# Single swaps in a minibinder against a sponge ankyrin repeat protein

The binder covered a surface near the C-terminal end of the target sequence, where largely hydrophobic helices lie beside loops of mixed polar and nonpolar character. The target was serine/threonine-protein phosphatase 6 regulatory ankyrin repeat subunit A from Geodia barretti, possibly a single domain of it.

Target sequence: MQLLVSRGGATNLADNMGRTPLMMAAYFGHTNVIDLLMSRLSLPVEKLDLCHVDQQDNTALHLACLQSHEDCAMAILEKCSDEVIQMANSDQKTPLHISSKTGLVRVVQELVQRGADLNARDCDDNYPALCCAPNLHVAECLDSILQAMLGQKGIAL

Starting minibinder, 90 residues: MSEEQLEYKEEIIKSGKKAIDKISKFLEKLFEFADPEDIEELEELIEEFEENAEEFLESAKSPEDFDLEEQFEIFLDLLKILQEIMELFL

Predicted structure:
Amino acid sequence: MQLLVSRGGATNLADNMGRTPLMMAAYFGHTNVIDLLMSRLSLPVEKLDLCHVDQQDNTALHLACLQSHEDCAMAILEKCSDEVIQMANSDQKTPLHISSKTGLVRVVQELVQRGADLNARDCDDNYPALCCAPNLHVAECLDSILQAMLGQKGIAL
Amino acid sequence: MSEEQLEYKEEIIKSGKKAIDKISKFLEKLFEFADPEDIEELEELIEEFEENAEEFLESAKSPEDFDLEEQFEIFLDLLKILQEIMELFL
Repeated sequence: MQLLVSRGGATNLADNMGRTPLMMAAYFGHTNVIDLLMSRLSLPVEKLDLCHVDQQDNTALHLACLQSHEDCAMAILEKCSDEVIQMANSDQKTPLHISSKTGLVRVVQELVQRGADLNARDCDDNYPALCCAPNLHVAECLDSILQAMLGQKGIAL
Repeated sequence: MSEEQLEYKEEIIKSGKKAIDKISKFLEKLFEFADPEDIEELEELIEEFEENAEEFLESAKSPEDFDLEEQFEIFLDLLKILQEIMELFL
């Protein structure tokens, strides 16, 4: 067990869809497994590759957002780099595009606070704000993005 | 239509109305700080936004007669106008 983890074996072994155990936990909403795997990142040489992507170029963060697992996404955001936040999948969607569409208000607000690219365009040429299709949280997600865009322009709120 | 489906449509409509209010406030701030040479074009796009927002609000008065896909398409048209404004002025 510990030897495989030290070599990145069990924690980084991808399945048929290119998904690591972390990505599977994110996909299925197993926040306790996310927390366990993330605790192993405290080891000096162990790496849990949050930049690893599946066959659709989704990271664990993308998968958590796609499946509307807000607590999993927030747990990943606590440990991930700013590079992970800006990564686009095969549809050119960043985590901000996806979380906006799925209405994950806490995730949207955290991504915005962390400096997610508000002007990233997906395959349909949409900004993240346009992914806020009518959902139960569209107003909060959209407001968070729009206020941040005004702030980047230097317009006082 | 079931009571659950009607309630879901009403909540979606309510959320869309709140989003339109947030966009309108955003556009007011953008207009307040617009360069003089941009004011006429920005006014035209804001007017187009407001016309489409009125269409959404009118269609939302009878949720039992309005399917979610039609409501979604009207709202998407609103967001496309917003994207054009953002591309030109942000």

All structures and outcomes described here reflect a computational prediction of the interface, and none was measured in a laboratory.

The starting design met the target through helices 1 and 3. Helix 1 ran from target P134 and L136 to I155 and L157, while helix 3 reached from target P134 across L130 and Y127 to R121. Each candidate carried one swap in the baseline, meaning the best design up to that point, and was compared with it.

## F26L

With F26L in helix 1, the candidate was predicted to bind worse. The phenylalanine had rested against target L146 and L150. Leucine kept both partners and added L157, but binder M86 shifted from target Y127 and M149 to L150, and binder A19 left target V138. The aromatic ring may have filled this hydrophobic patch better than a smaller side chain could. F26 was retained.

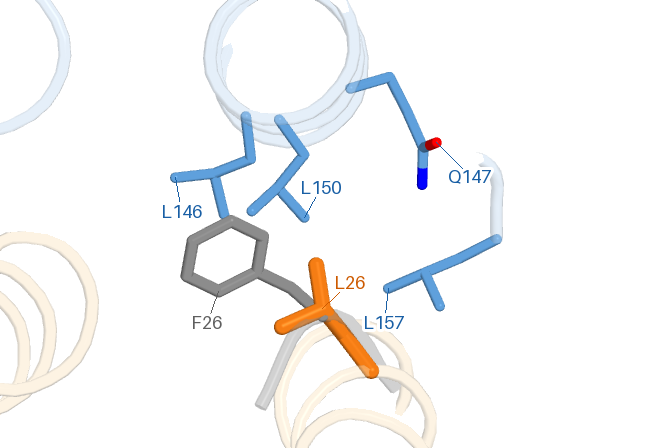
F26L, with the old side chain in gray, the new one in orange and target L146, Q147, L150 and L157 in blue. The close-ups each come from a single predicted structure, whose polar contacts are dashed; the discussion ignores those that don't recur across predictions.

## F75I

The F75I candidate, altered in helix 3, was predicted to bind worse. F75 had lain against target P134 and V138, whereas isoleucine made no consistent contact with the target. Binder S15 and A19 also lost their hold on V138. The shorter side chain probably could not reach this nonpolar surface, and the swap was dropped.

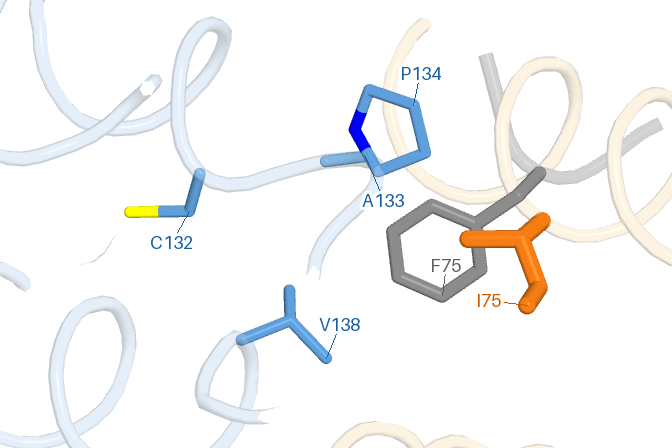
F75I beside target C132, A133, P134 and V138.

## L90N

L90N, at the binder's last residue, was predicted to bind better. Leucine had touched target M149 and K153, while asparagine instead formed hydrogen bonds with target N119 and Y127. Nearby, binder Q83 gained a hydrogen bond to the backbone of target Y127. An amide can both donate and accept hydrogen bonds, which likely suited these polar loop residues. This candidate became the baseline.

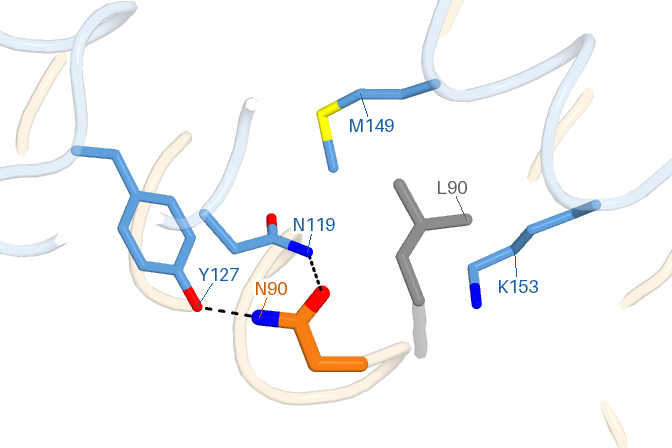
L90N with target N119, Y127, M149 and K153.

## Q83L

Predicted binding was far worse after Q83L in helix 3. Glutamine had hydrogen-bonded to the backbone of target D125 and Y127. Leucine sat against target Y127, L130 and M149, but its side chain could not form such bonds, and binder M86 lost contact with target Y127 and A129. Hydrophobic contact was apparently a poor substitute for a polar anchor on this loop. Q83 stayed.

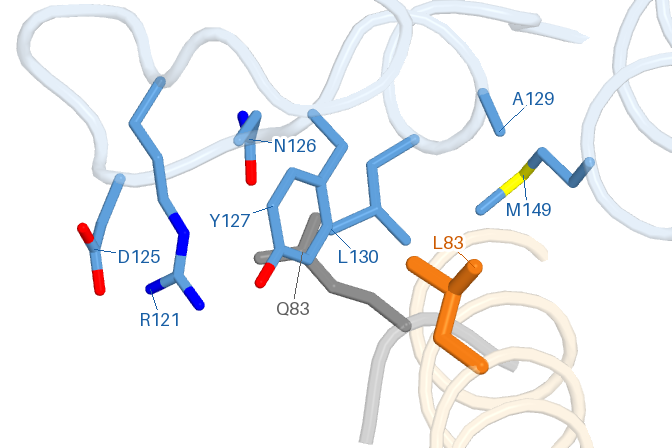
Q83L among target residues including D125, N126, Y127, L130 and M149.

## F26I

The helix 1 swap F26I gave a candidate predicted to bind far worse. Like leucine, isoleucine kept the contacts with target L146 and L150 and added L157, so its partners alone did not explain the drop. Elsewhere, binder K29 parted from target L150 and binder Q83 from target N126. Together, the two swaps suggested that the ring's size or flat shape mattered beyond its hydrophobicity. The baseline was unchanged.

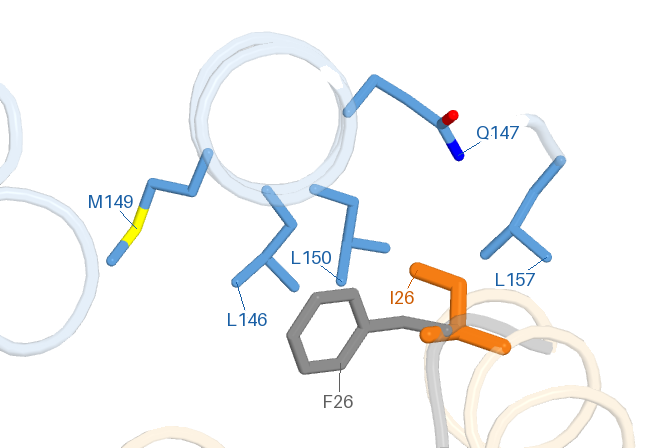
F26I near target L146, Q147, M149, L150 and L157.

## M86Q

With M86Q in helix 3, the candidate was predicted to bind better. Methionine had contacted target Y127, A129 and M149. Glutamine, similar in length, stayed against Y127 and M149 while adding hydrogen bonds to target N119 and the backbone of target L118. Binder F26 also reached target M149, and binder F89 met target K153. The gain plausibly came from adding polar bonds while preserving most of the packing. M86Q joined L90N in the baseline.

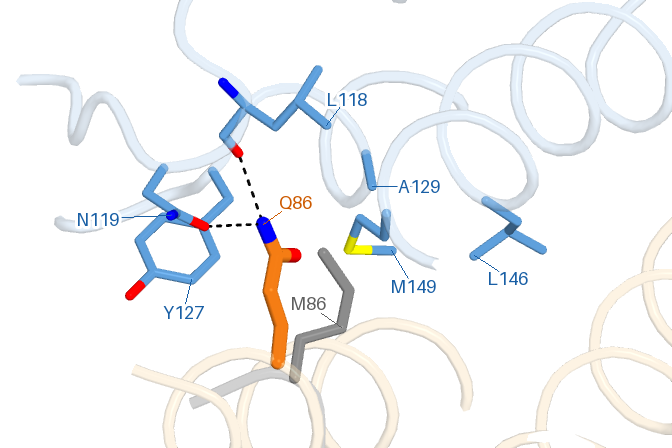
M86Q with target L118, N119, Y127, A129, L146 and M149.

## E11R

E11R in helix 1 left predicted binding about the same. Glutamate had only grazed target L136, and arginine lay more fully against it, while binder F72 lost contact with target A133. Neither side chain formed a salt bridge with the target, which may be why reversing the charge mattered little. The swap was not carried forward.

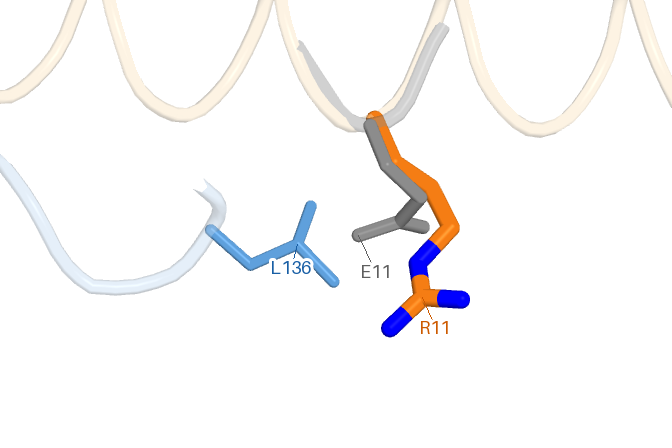
E11R next to target L136.

## Q83N

The Q83N candidate, with a shorter amide in helix 3, was predicted to bind worse. Asparagine preserved the hydrogen bond to the backbone of target D125 and added one to target N126, but lost the bond to the backbone of target Y127. Taken with Q83L, this suggested that the position needed glutamine's reach as well as its polarity. Glutamine was kept.

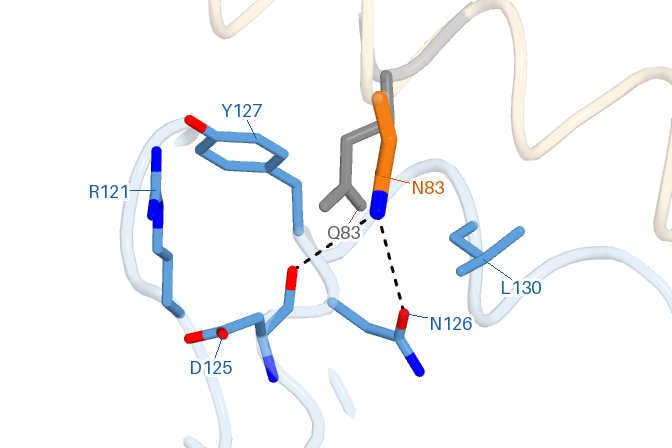
Q83N beside target R121, D125, N126, Y127 and L130.

## S15Q

After S15Q in helix 1, the design was predicted to bind about as well as the baseline. Serine had hydrogen-bonded to the backbone of target N135 and L136. Glutamine bonded to the backbone of target L136, V138 and A139, while binder A19 lost touch with V138. One set of backbone bonds seemed to stand in for the other, and S15 remained.

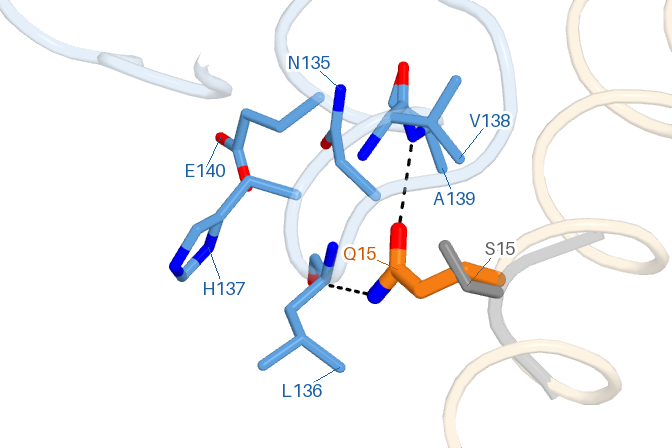
S15Q alongside the target stretch from N135 to E140.

## K18Y

K18Y, in helix 1, was predicted to bind far worse. Lysine had scarcely brushed target A139, whereas tyrosine pressed against A139 and E140. Binder A19 lost both target V138 and A139, and binder S15 moved its packing from target L136 to N135. The bulky ring may have propped this part of the helix away from the target. The swap was discarded.

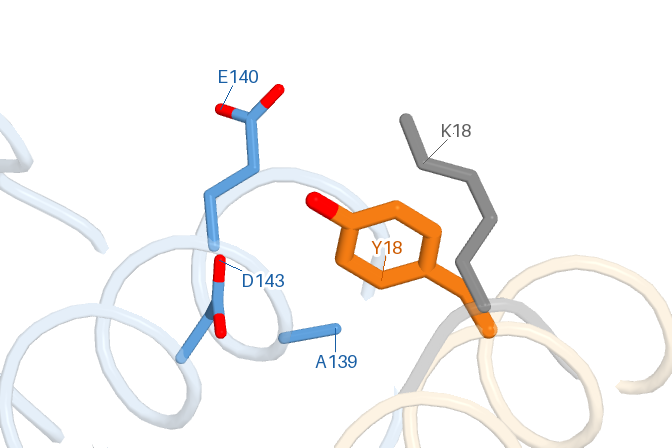
K18Y facing target A139, E140 and D143.

## E11D

Predicted binding was essentially unchanged by E11D in helix 1. Aspartate settled against target L136, which glutamate had only skimmed, and no other contacts changed. Like E11R, this pointed to a tolerant position at the rim of the interface. The baseline kept E11.

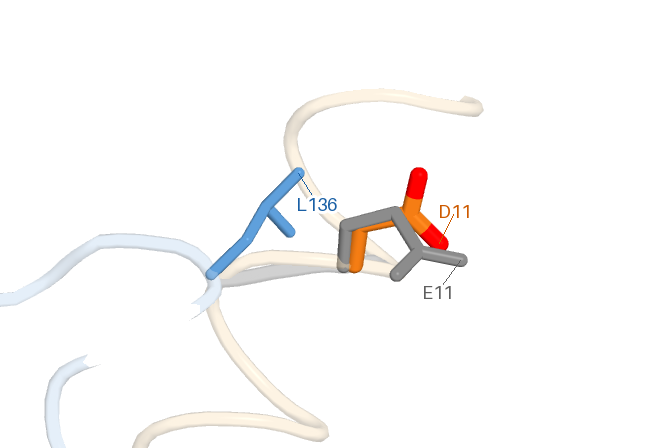
E11D next to target L136.

## S15F

The helix 1 candidate S15F was predicted to bind far worse. Phenylalanine spread over target P134, N135, V138 and A139 but gave up serine's hydrogen bonds to the target backbone. Binder A19 lost target V138 and A139, and binder F75 lost target P134. Since glutamine had been tolerated, the likely cause was a rigid ring that displaced its neighbors without supplying hydrogen bonds. The swap was not adopted.

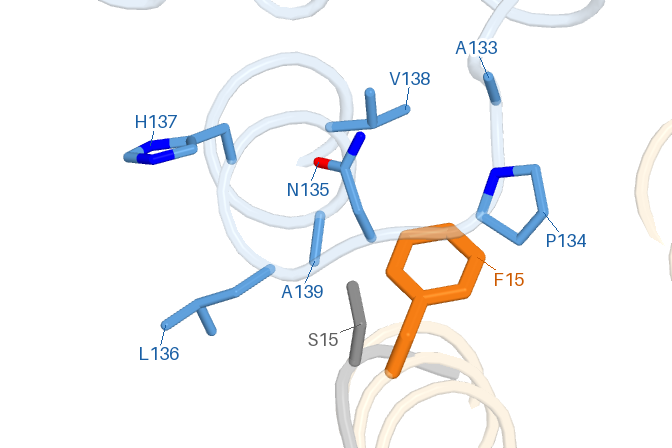
S15F with the target stretch from A133 to A139.

## L82W

With L82W in helix 3, predicted binding was far worse. Leucine had rested on target L146. The tryptophan candidate could not be placed reliably on the target, so no new contacts could explain the result. The large indole may simply not have fitted, and L82 was retained.

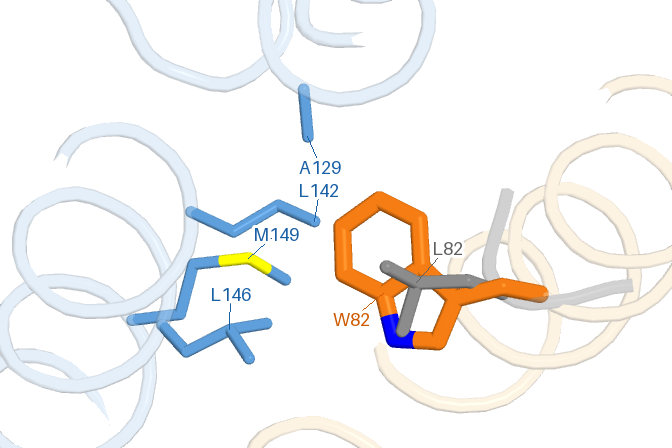
L82W near target A129, L142, L146 and M149.

## F89Y

F89Y, at the end of helix 3, made little difference to predicted binding. Both rings lay against target K153, although only F89 also bonded to it through the binder backbone. Binder S15 lost its bond to target N135, and binder F75 its contact with target P134, without evident cost. The added hydroxyl appeared to offer nothing, and F89 stayed.

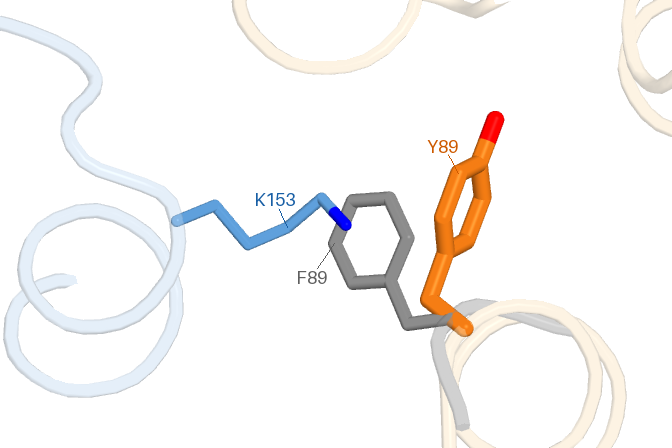
F89Y beside target K153.

## S15G

Removing a helix 1 side chain with S15G gave a candidate predicted to bind worse. Serine's hydrogen bonds gave way to faint contact with target P134, N135, L136 and A139. Binder K18 gained a salt bridge with target E140, but binder A19 lost target V138 and A139, and binder F75 lost V138. The missing hydrogen bonds probably contributed, perhaps along with glycine's tendency to loosen helices. Serine was kept.

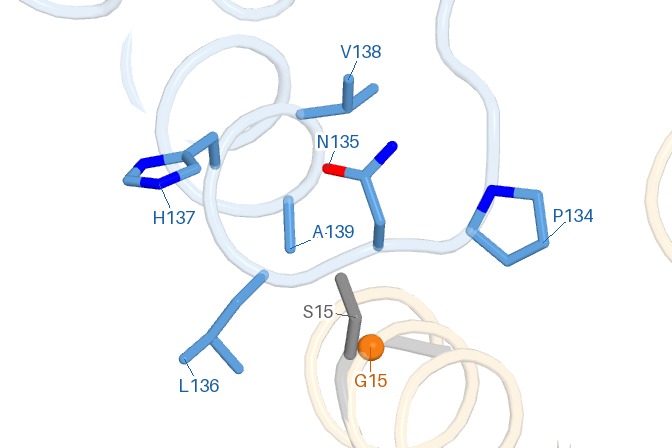
S15G with the target stretch from P134 to A139.

## The final design: L90N and M86Q

The best design overall carried L90N and M86Q. It was predicted to bind far better than the starting design, and its interface was modelled with confidence.

Final sequence: MSEEQLEYKEEIIKSGKKAIDKISKFLEKLFEFADPEDIEELEELIEEFEENAEEFLESAKSPEDFDLEEQFEIFLDLLKILQEIQELFN

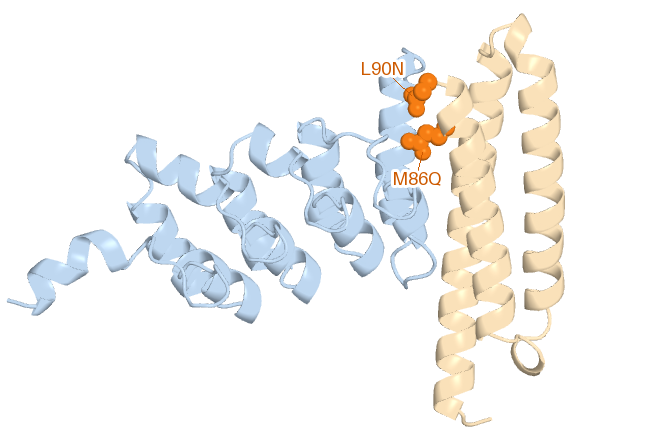
The final complex, with the target in pale blue, the binder in pale orange and the changed side chains, Q86 and N90, as orange spheres.

## What this target wants from a binder

The predictions favored a hydrophobic center flanked by hydrogen bonds. In the center, aromatic rings did better than the aliphatic replacements tried, both at binder F26, over target L146, M149 and L150, and at binder F75, against target P134 and V138. Binder position 82, on target L146, favored leucine over tryptophan. The salt bridges from binder K22 to target D143 and from binder E87 to target R121 persisted but were never tested directly.

At one end, the models favored amides at binder Q83, Q86 and N90, bonded to the target loops at L118, N119, D125 and Y127, with glutamine preferred over asparagine at 83. At the other, binder position 15 favored a side chain able to hydrogen-bond to the target backbone around L136, with serine and glutamine about equal. Binder positions 11 and 89 tolerated the swaps tried. The predictions argued against bulky rings at binder positions 15, 18 and 82, glycine at 15, smaller side chains at 26 and 75, and hydrophobic residues in place of the loop-binding amides.